The target is immunity protein 50 of a Bacillus polymorphic toxin system.

Target sequence: MEWHKHEKAVMLRPDSPGCFELTEFTFFTGYNEYYDKIPVFELKLTDGQYDAVLRFEGVSAARLDDLESITDIRLDISPVDGGWESIRYYVDDVEGSMSFYCAKWVVLDMKKKQSSEWPGKTSG

Starting minibinder: QDDDAPFRLRIRRDADGELWVTVDGEIYDEVEIEQDPRGYLSFVLRGRDRPATVIFRFDERARLRVRLRLRRQ

A model of the two together, with the target as the first chain:
């Protein structure tokens, strides 16, 4: 299922076009509910109208293309059949620029860009 | 230097399409991603006089091993 069609994302932004630009990638160490250290990816995505932040916890088997070459992504997040607690979702960019597994994922934030900052506002 | 210390690698694209790379707030000029079939992913960072490499590796249970290696120029 494409991430923007997931219930968590639809509740925040029901009219998403599904193609996003990756504006920020963050990687850090976090902790799961058992206090184990886990790798965490956070992605900031934009479609020009909304900004979104996705967090992926317990990342494994990550493959990333050069971030300079990644301009548009379409993430598909699907459950892993019979996986362990640490490997529950497969995250894949349909264009093939990245893929990885994770234990959990969440939409941390989704907010509308301020349209009043753009030049077209004065020309009405 | 094997170090389990927390870190935060951030790669941001500005409005002009240029990448900005920081590790714990320290700015680097470039980032290069290397993938090794032996199972690790490296972010090779270039700064003016202080190049660095952030290496992480997933073991069979997705446990994180992170090394920050500073190379002398």
């Amino acid at each position: 299922m494409e991430w923007h069609k997931h219930e968590k994302a639809v509740m925040l932004r029901p009219d998403s076009p599904g193609c996003f630009e990756l504006t920020e990638f963050t990687f850090f160490t976090g902790y799961n509910e058992y206090y184990d250290k886990i790798p965490v990816f956070e992605l900031k995505l934009t479609d020009g109208q909304y900004d979104a932040v996705l967090r992926f916890e317990g990342v494994s088997a990550a493959r990333l293309d050069d971030l300079e070459s990644i301009t548009d992504i379409r993430l598909d997040i699907s459950p892993v059949d019979g996986g362990w607690e640490s490997i529950r979702y497969y995250v894949d960019d349909v264009e093939g620029s990245m893929s990885f597994y994770c234990a959990k994922w969440v939409v941390l934030d989704m907010k509308k860009k301020q349209s009043s900052e753009w030049p077209g506002k004065t020309s009405g | 230097q094997d170090d389990d210390a927390p870190f935060r690698l951030r790669i941001r694209r500005d409005a002009d399409g240029e990448l900005w790379v920081t590790v714990d707030g320290e700015i680097y000029d470039e980032v290069e991603i290397e993938q090794d079939p032996r199972g690790y992913l490296s972010f090779v960072l270039r700064g003016r006089d202080r190049p660095a490499t952030v290496i992480f590796r997933f073991d069979e249970r997705a446990r994180l091993r992170v090394r920050l290696r500073l190379r002398r120029q």

All structures and binding effects described here, however plausible, are computed predictions rather than measurements.

## Arg8→Phe and Ile11→Val

Both mutations lie in the binder's first strand. Arg8 rests on the target's Thr26 and Phe28, while Ile11 forms a backbone hydrogen bond with target Phe25 and packs against Leu67. The mutant ranks far worse than its parent, the starting design. It has no reliable bound pose, and the two mutations cannot be judged separately.

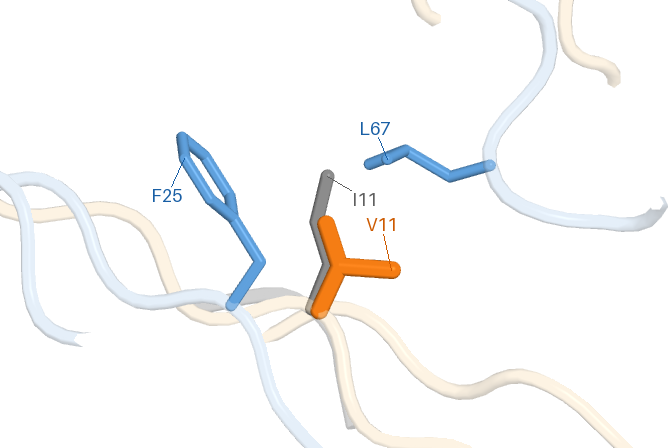
Ile11→Val beside target Phe25 and Leu67, with the old side chain gray, the new one orange and target residues blue. The close-ups each come from a single predicted structure, whose polar contacts are dashed; a bond that most other predictions lack is treated as absent in the text.

## Arg8→Ile

Binder Arg8, which lies across target Thr26 and Phe28, now changes alone. Predicted affinity is essentially unchanged, and the parent stays. Ile8 keeps the Phe28 contact but not Thr26, and binder Phe58 leaves target Ser60. The positive charge at position 8 appears dispensable.

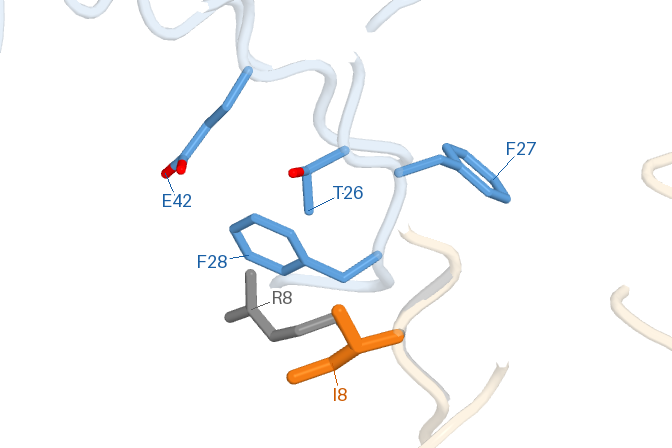
Arg8→Ile with target Thr26, Phe27, Phe28 and Glu42.

## Ile33→Val and Leu41→Trp

Ile33, in the binder's third strand, packs against target Leu64 and Leu67; Leu41, in the fourth, only grazes target Ala62. The modelled interface deteriorates. Val33 retains both leucines and Trp41 reaches target Phe41 and Ala62, but binder Leu9 stops packing on Phe27. Binder Arg13 also loses its packing on Thr23 and shifts a hydrogen bond from Leu67 to Glu68. The bulky indole may displace the first strand, though the smaller valine could also contribute.

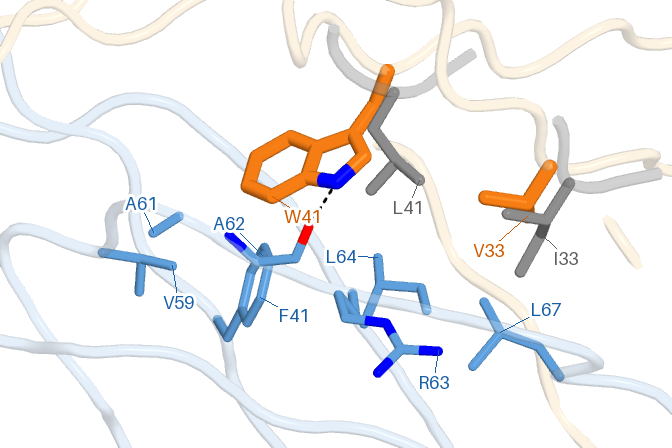
Leu41→Trp and Ile33→Val with target Phe41, Ala62, Leu64 and Leu67.

## Ile11→Leu and Arg12→Gln

In the binder's first strand, Ile11 pairs with target Phe25 and touches Leu67, and Arg12 leans on target Glu24. Predicted affinity falls sharply, and no dependable pose emerges. Leucine lacks the β-branching that favors a strand, and glutamine removes a positive charge near a glutamate; either might matter.

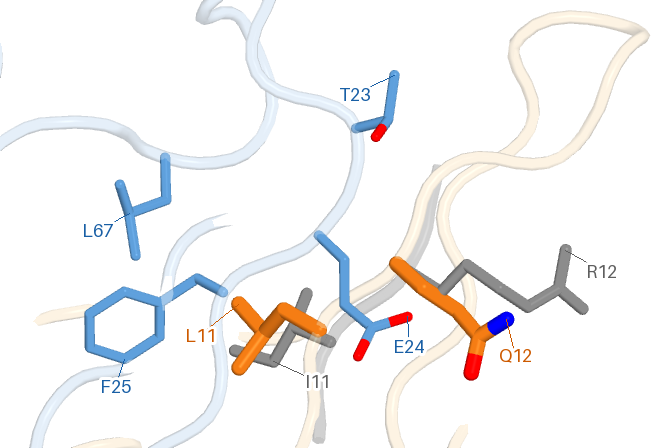
Ile11→Leu and Arg12→Gln with target Thr23, Glu24, Phe25 and Leu67.

## Leu9→Tyr

Binder Leu9 pairs with the backbone of target Phe27 and packs against its side chain. Tyrosine here is predicted to impair binding severely. The model cannot place the mutant with confidence, possibly because a large ring with a polar tip fits poorly where leucine sits.

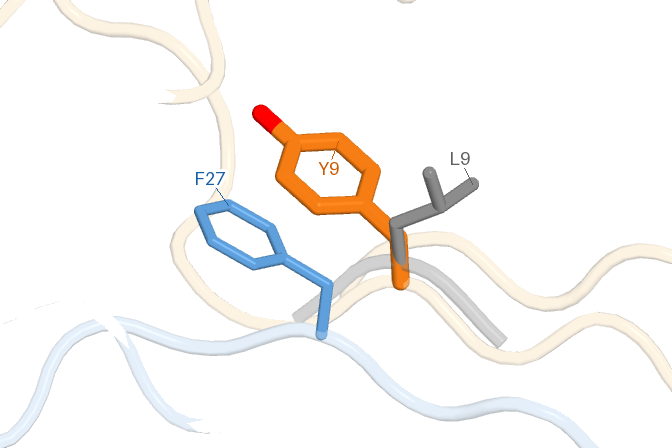
Leu9→Tyr next to target Phe27.

## Gln35→Ile and Ala62→Val

Gln35, in the binder's third strand, lies against target Arg63 and hydrogen-bonds to the backbone of target Leu64. The binder's Ala62, in a loop, has no consistent contact. This mutant ranks worse, and its pose is uncertain. Isoleucine cannot make glutamine's side-chain hydrogen bond, a plausible cost, but Val62 may share the responsibility.

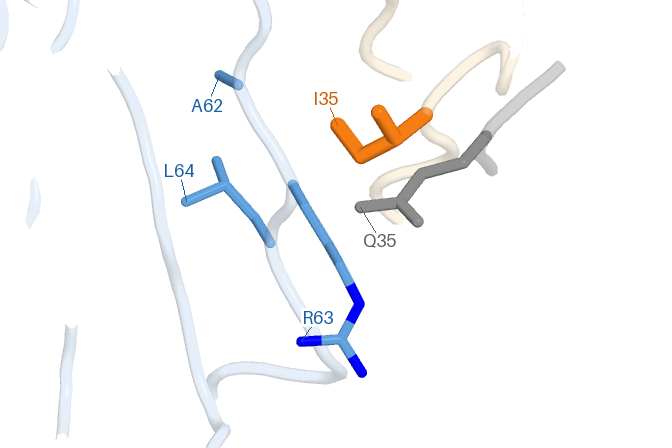
Gln35→Ile with target Ala62, Arg63 and Leu64.

## Arg8→Phe and Gln35→Val

These mutations replace binder Arg8, which covers target Thr26 and Phe28, and binder Gln35, which engages target Arg63 and the Leu64 backbone. Predicted affinity is much lower, with no trustworthy pose. Both mutants carrying Phe8 have now fared badly, as have both with a nonpolar residue at 35, but neither change is tested alone.

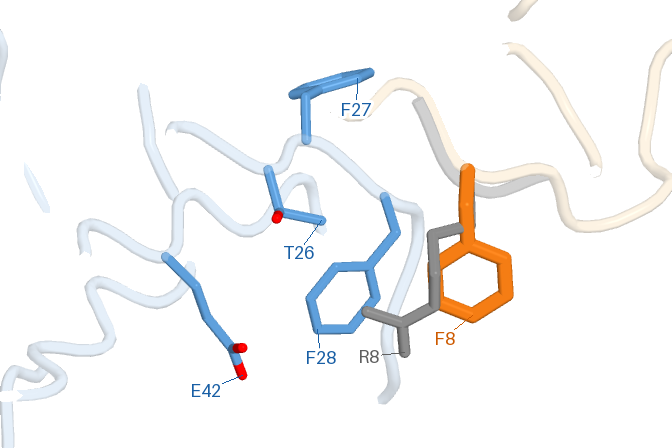
Arg8→Phe with target Thr26, Phe27, Phe28 and Glu42.

## Arg13→Gly

Arg13, in the binder's first strand, pairs with and packs against target Thr23, and it hydrogen-bonds to the backbones of target Leu67 and Ile70. With glycine, the modelled interface deteriorates drastically. No convincing pose remains. The mutation probably removes a tether to the target's helical segment while making the paired strand more flexible.

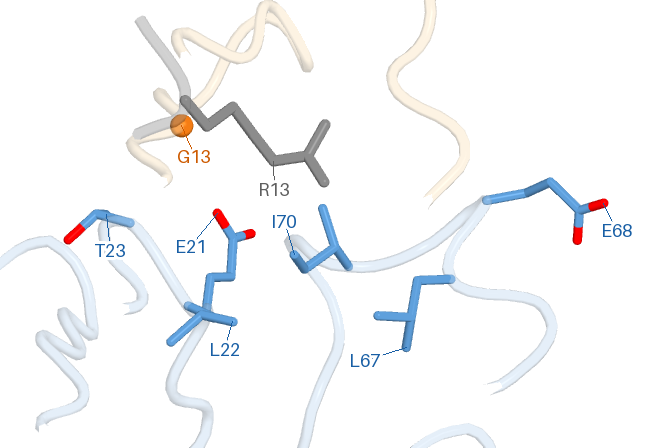
Arg13→Gly with target Thr23, Leu67, Glu68 and Ile70.

## Ile11→Val and Val31→Ile

Binder Ile11 contacts target Phe25 and Leu67, while Val31, in the binder's third strand, just brushes target Asp66. Predicted affinity rises, and this mutant becomes the parent. Val11 preserves the backbone bond and the Leu67 packing, and Ile31 lightly touches Leu67. Elsewhere, binder Phe7 gains target Phe28, and binder Phe58 gains target Phe27 and Phe41.

Trimming one side chain and enlarging the other may let the binder settle more closely, though neither earns the credit alone. Val11 is tolerated here, which casts further suspicion on Phe8 in the first mutant.

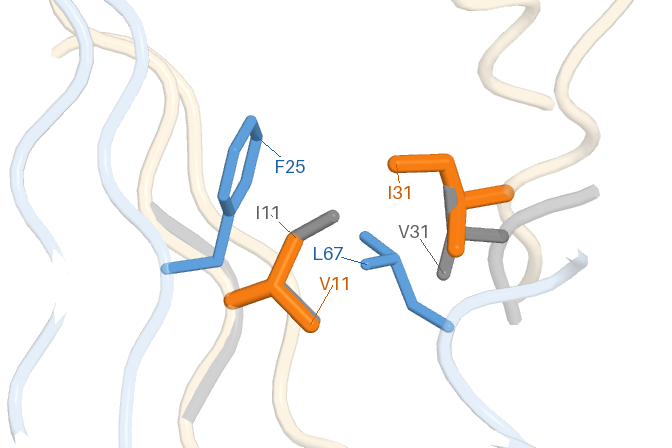
Ile11→Val and Val31→Ile with target Phe25 and Leu67.

## Phe7→Leu

Phe7, in the loop before the binder's first strand, packs against target Phe27 and Phe28 and hydrogen-bonds through its backbone to Thr29. Leucine ranks worse than the parent. It only skims those residues, and binder Asp4 loses a backbone hydrogen bond to target Lys37. The broad aromatic ring seems to help hold this end of the strand down.

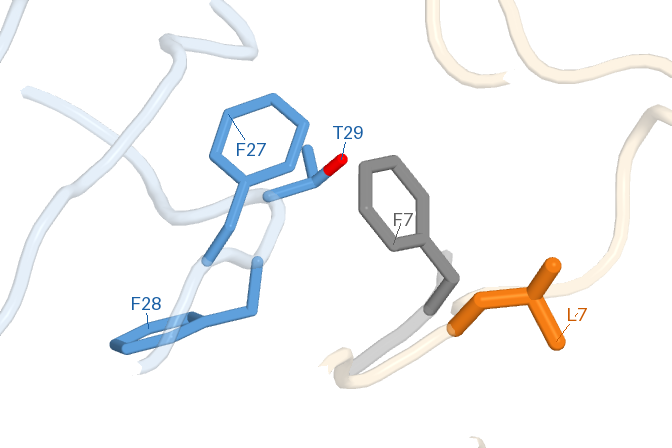
Phe7→Leu with target Phe27, Phe28 and Thr29.

## Arg12→Ala and Leu64→Ile

In this parent, binder Arg12 makes only glancing contact with target Thr23 and Glu24, and the binder's loop residue Leu64 packs against target Phe27, Thr29 and Pro39. Predicted affinity holds steady, so the parent is kept. Ala12 sits against Glu24, and Ile64 retains only Pro39. Unless the effects cancel, neither original side chain is essential, which points toward Leu11 as the problem in the earlier pairing with Gln12.

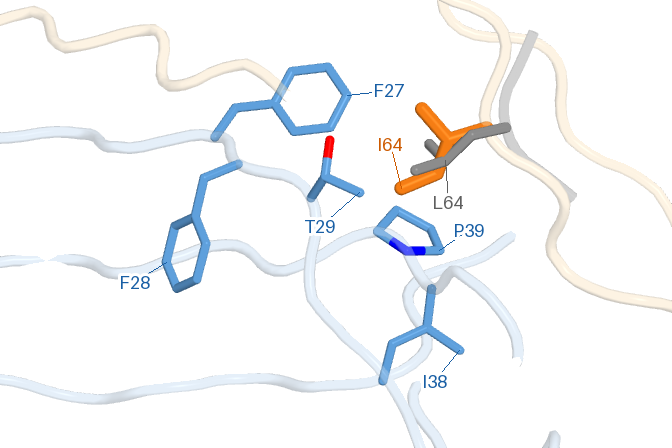
Leu64→Ile in the binder, with target Phe27, Thr29 and Pro39.

## Leu9→Val

Binder Leu9, still paired with and packed against target Phe27, becomes a shorter, β-branched residue. The mutant ranks far worse and yields no credible pose. Valine favors strands, yet it fares as badly as the larger tyrosine, suggesting that position 9 needs a particular size and shape.

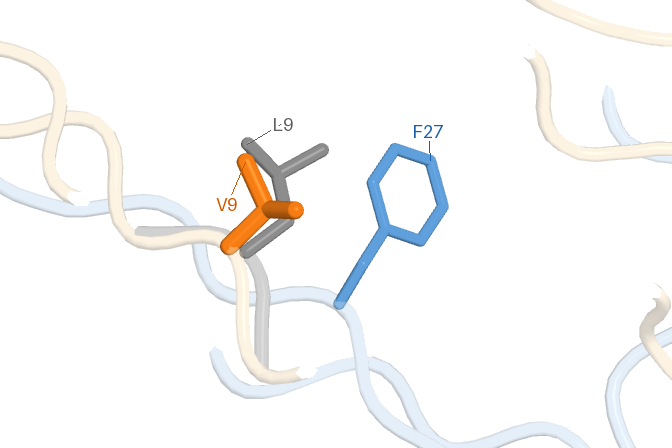
Leu9→Val next to target Phe27.

## Ile33→Leu

Binder Ile33 spans target Leu64 and Leu67. Swapping it for its isomer is predicted to impair binding. Leu33 touches only Leu64, and more distant contacts go too: binder Asp4 with Lys37, Phe7 with Phe28, and Phe58 with Phe41. Since valine here kept both leucines, β-branching may be what holds the Leu67 contact.

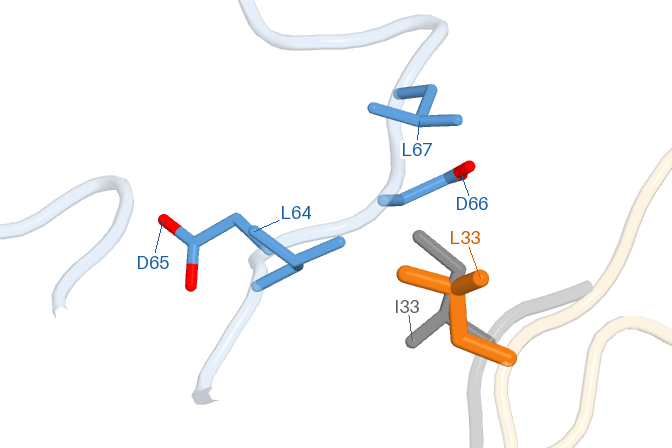
Ile33→Leu with target Leu64, Asp65, Asp66 and Leu67.

## Leu9→Met

This mutation puts a flexible, unbranched chain in place of binder Leu9, the partner of target Phe27. Predicted affinity is lower, though the drop is smaller than with tyrosine or valine. Met9 keeps the backbone bond and the Phe27 packing and even adds target Phe25, so the contacts do not explain the result. Methionine may simply be the closest of these imperfect matches to leucine's shape.

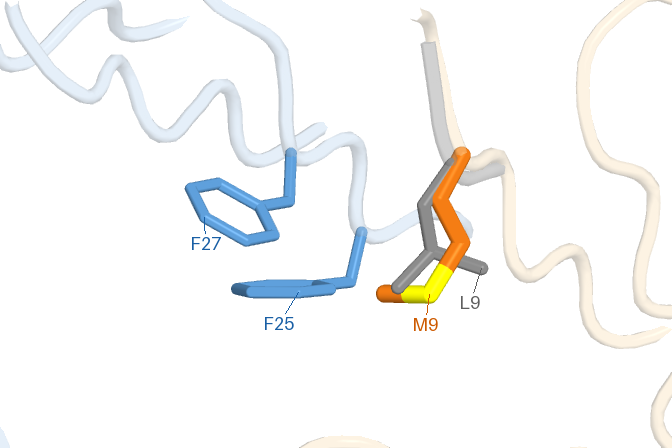
Leu9→Met with target Phe25 and Phe27.

## Ala62→Leu

The binder's loop residue Ala62 hovers at the edge of contact with target Lys37 to Pro39 and Gly58 to Ser60. The modelled interface improves, and Leu62 is carried into the new parent. It packs against target Phe27, Pro39, Phe41 and Val59, while binder Glu60 gains a backbone hydrogen bond with target Ala61.

Leucine probably fills a hydrophobic patch that alanine is too short to reach. That appears to outweigh the contacts lost by binder Asp4 with Lys37, Phe7 with Phe28, and Leu9 with Phe27's side chain. The earlier Val62 came with Ile35, so it says little about this site.

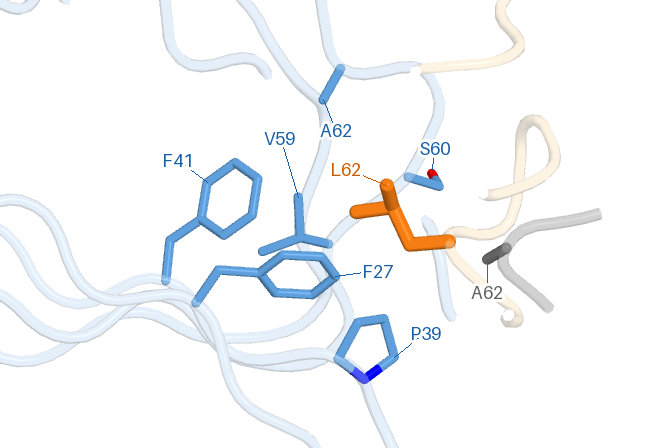
Ala62→Leu with target Phe27, Pro39, Phe41 and Val59, the old binder laid onto the new pose.

## Gln35→Arg

Binder Gln35 now hydrogen-bonds to the backbone of target Ala62 and still lies against Arg63. Predicted affinity falls steeply with arginine. Arg35 still touches Arg63, but it loses the hydrogen bond and brings like charges together. Both changes probably hurt, despite binder Leu9 regaining its packing on Phe27. The missing bond would also fit the results with isoleucine and valine here.

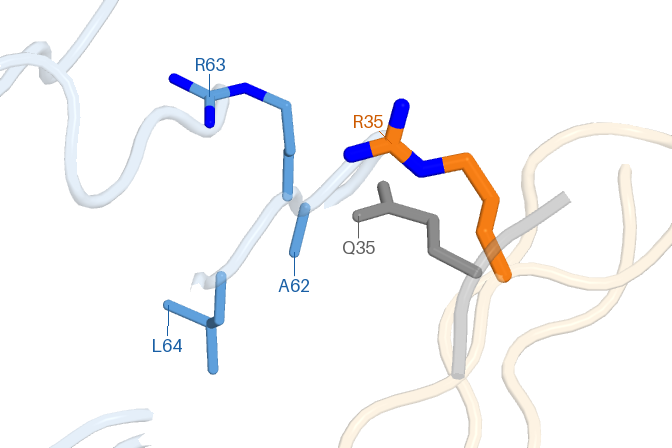
Gln35→Arg with target Ala62, Arg63 and Leu64.

## Gln1→Asn

Gln1, at the binder's N-terminus, has no lasting contact with the target. The mutant ranks far worse. Asn1 makes no steady contact either, but the modelled pose shifts. Binder Arg12 leaves Glu24, Glu60 loses its bond to Ala61, and Leu62 leaves Phe27, while binder Phe43, Phe56 and Phe58 gain packing. No local chemistry explains so large an effect, which may reflect the prediction's sensitivity.

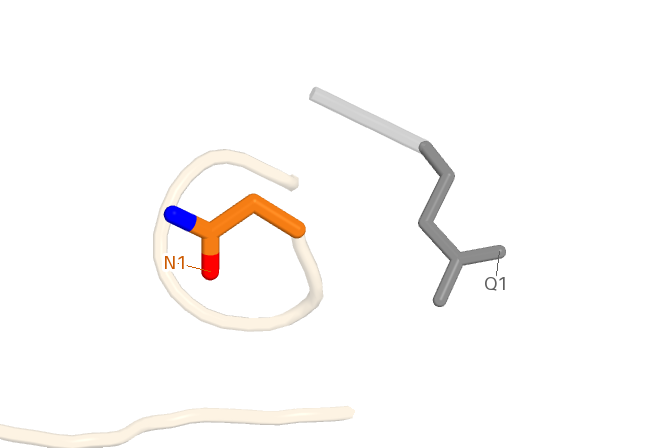
Gln1→Asn, the old binder laid onto the new pose, with no target residue near enough to draw.

## What the predictions favor

The best design carries Ile11→Val, Val31→Ile and Ala62→Leu. It ranks far better than the start, and its interface is predicted with confidence.

Final sequence: QDDDAPFRLRVRRDADGELWVTVDGEIYDEIEIEQDPRGYLSFVLRGRDRPATVIFRFDERLRLRVRLRLRRQ

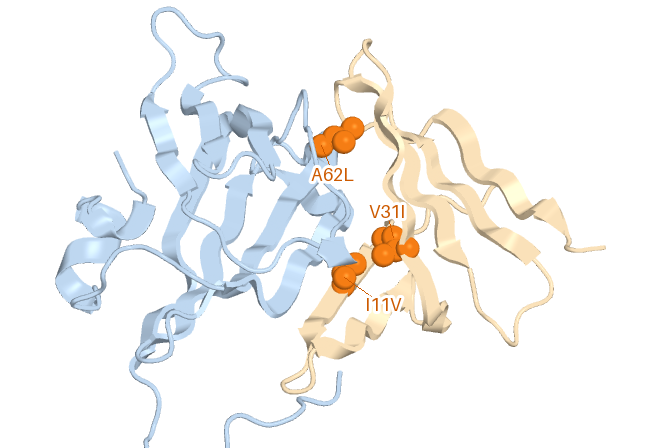
The final complex, with the target pale blue, the binder pale orange and side chains that differ from the start as orange spheres.

The predictions favor a binder strand that pairs along the target's edge, with binder residues 7, 9, 11 and 13 bonded to the backbones of target Thr29, Phe27, Phe25 and Thr23. They prefer an aromatic ring at 7, leucine at 9, valine at 11 together with isoleucine at 31, and arginine at 13 reaching the backbone around target Leu67. Binder Arg10 forms a salt bridge with Glu24 but is untested, while 8, 12 and 64 appear to allow some variation.

Hydrophobic side chains flank that strand. Binder Ile33 covers target Leu64 and Leu67, and Leu62 covers target Phe27, Pro39, Phe41 and Val59, with binder Phe43 and Phe58 also meeting Phe27. Beside target Arg63, a neutral hydrogen-bonding residue, Gln35, is preferred.

The predictions argue against replacing Leu9, or placing leucine at 7 or 33, glycine at 13 or a positive charge at 35. Phe8, Leu11, Trp41 and nonpolar residues at 35 are also suspect, although each appears only alongside another mutation.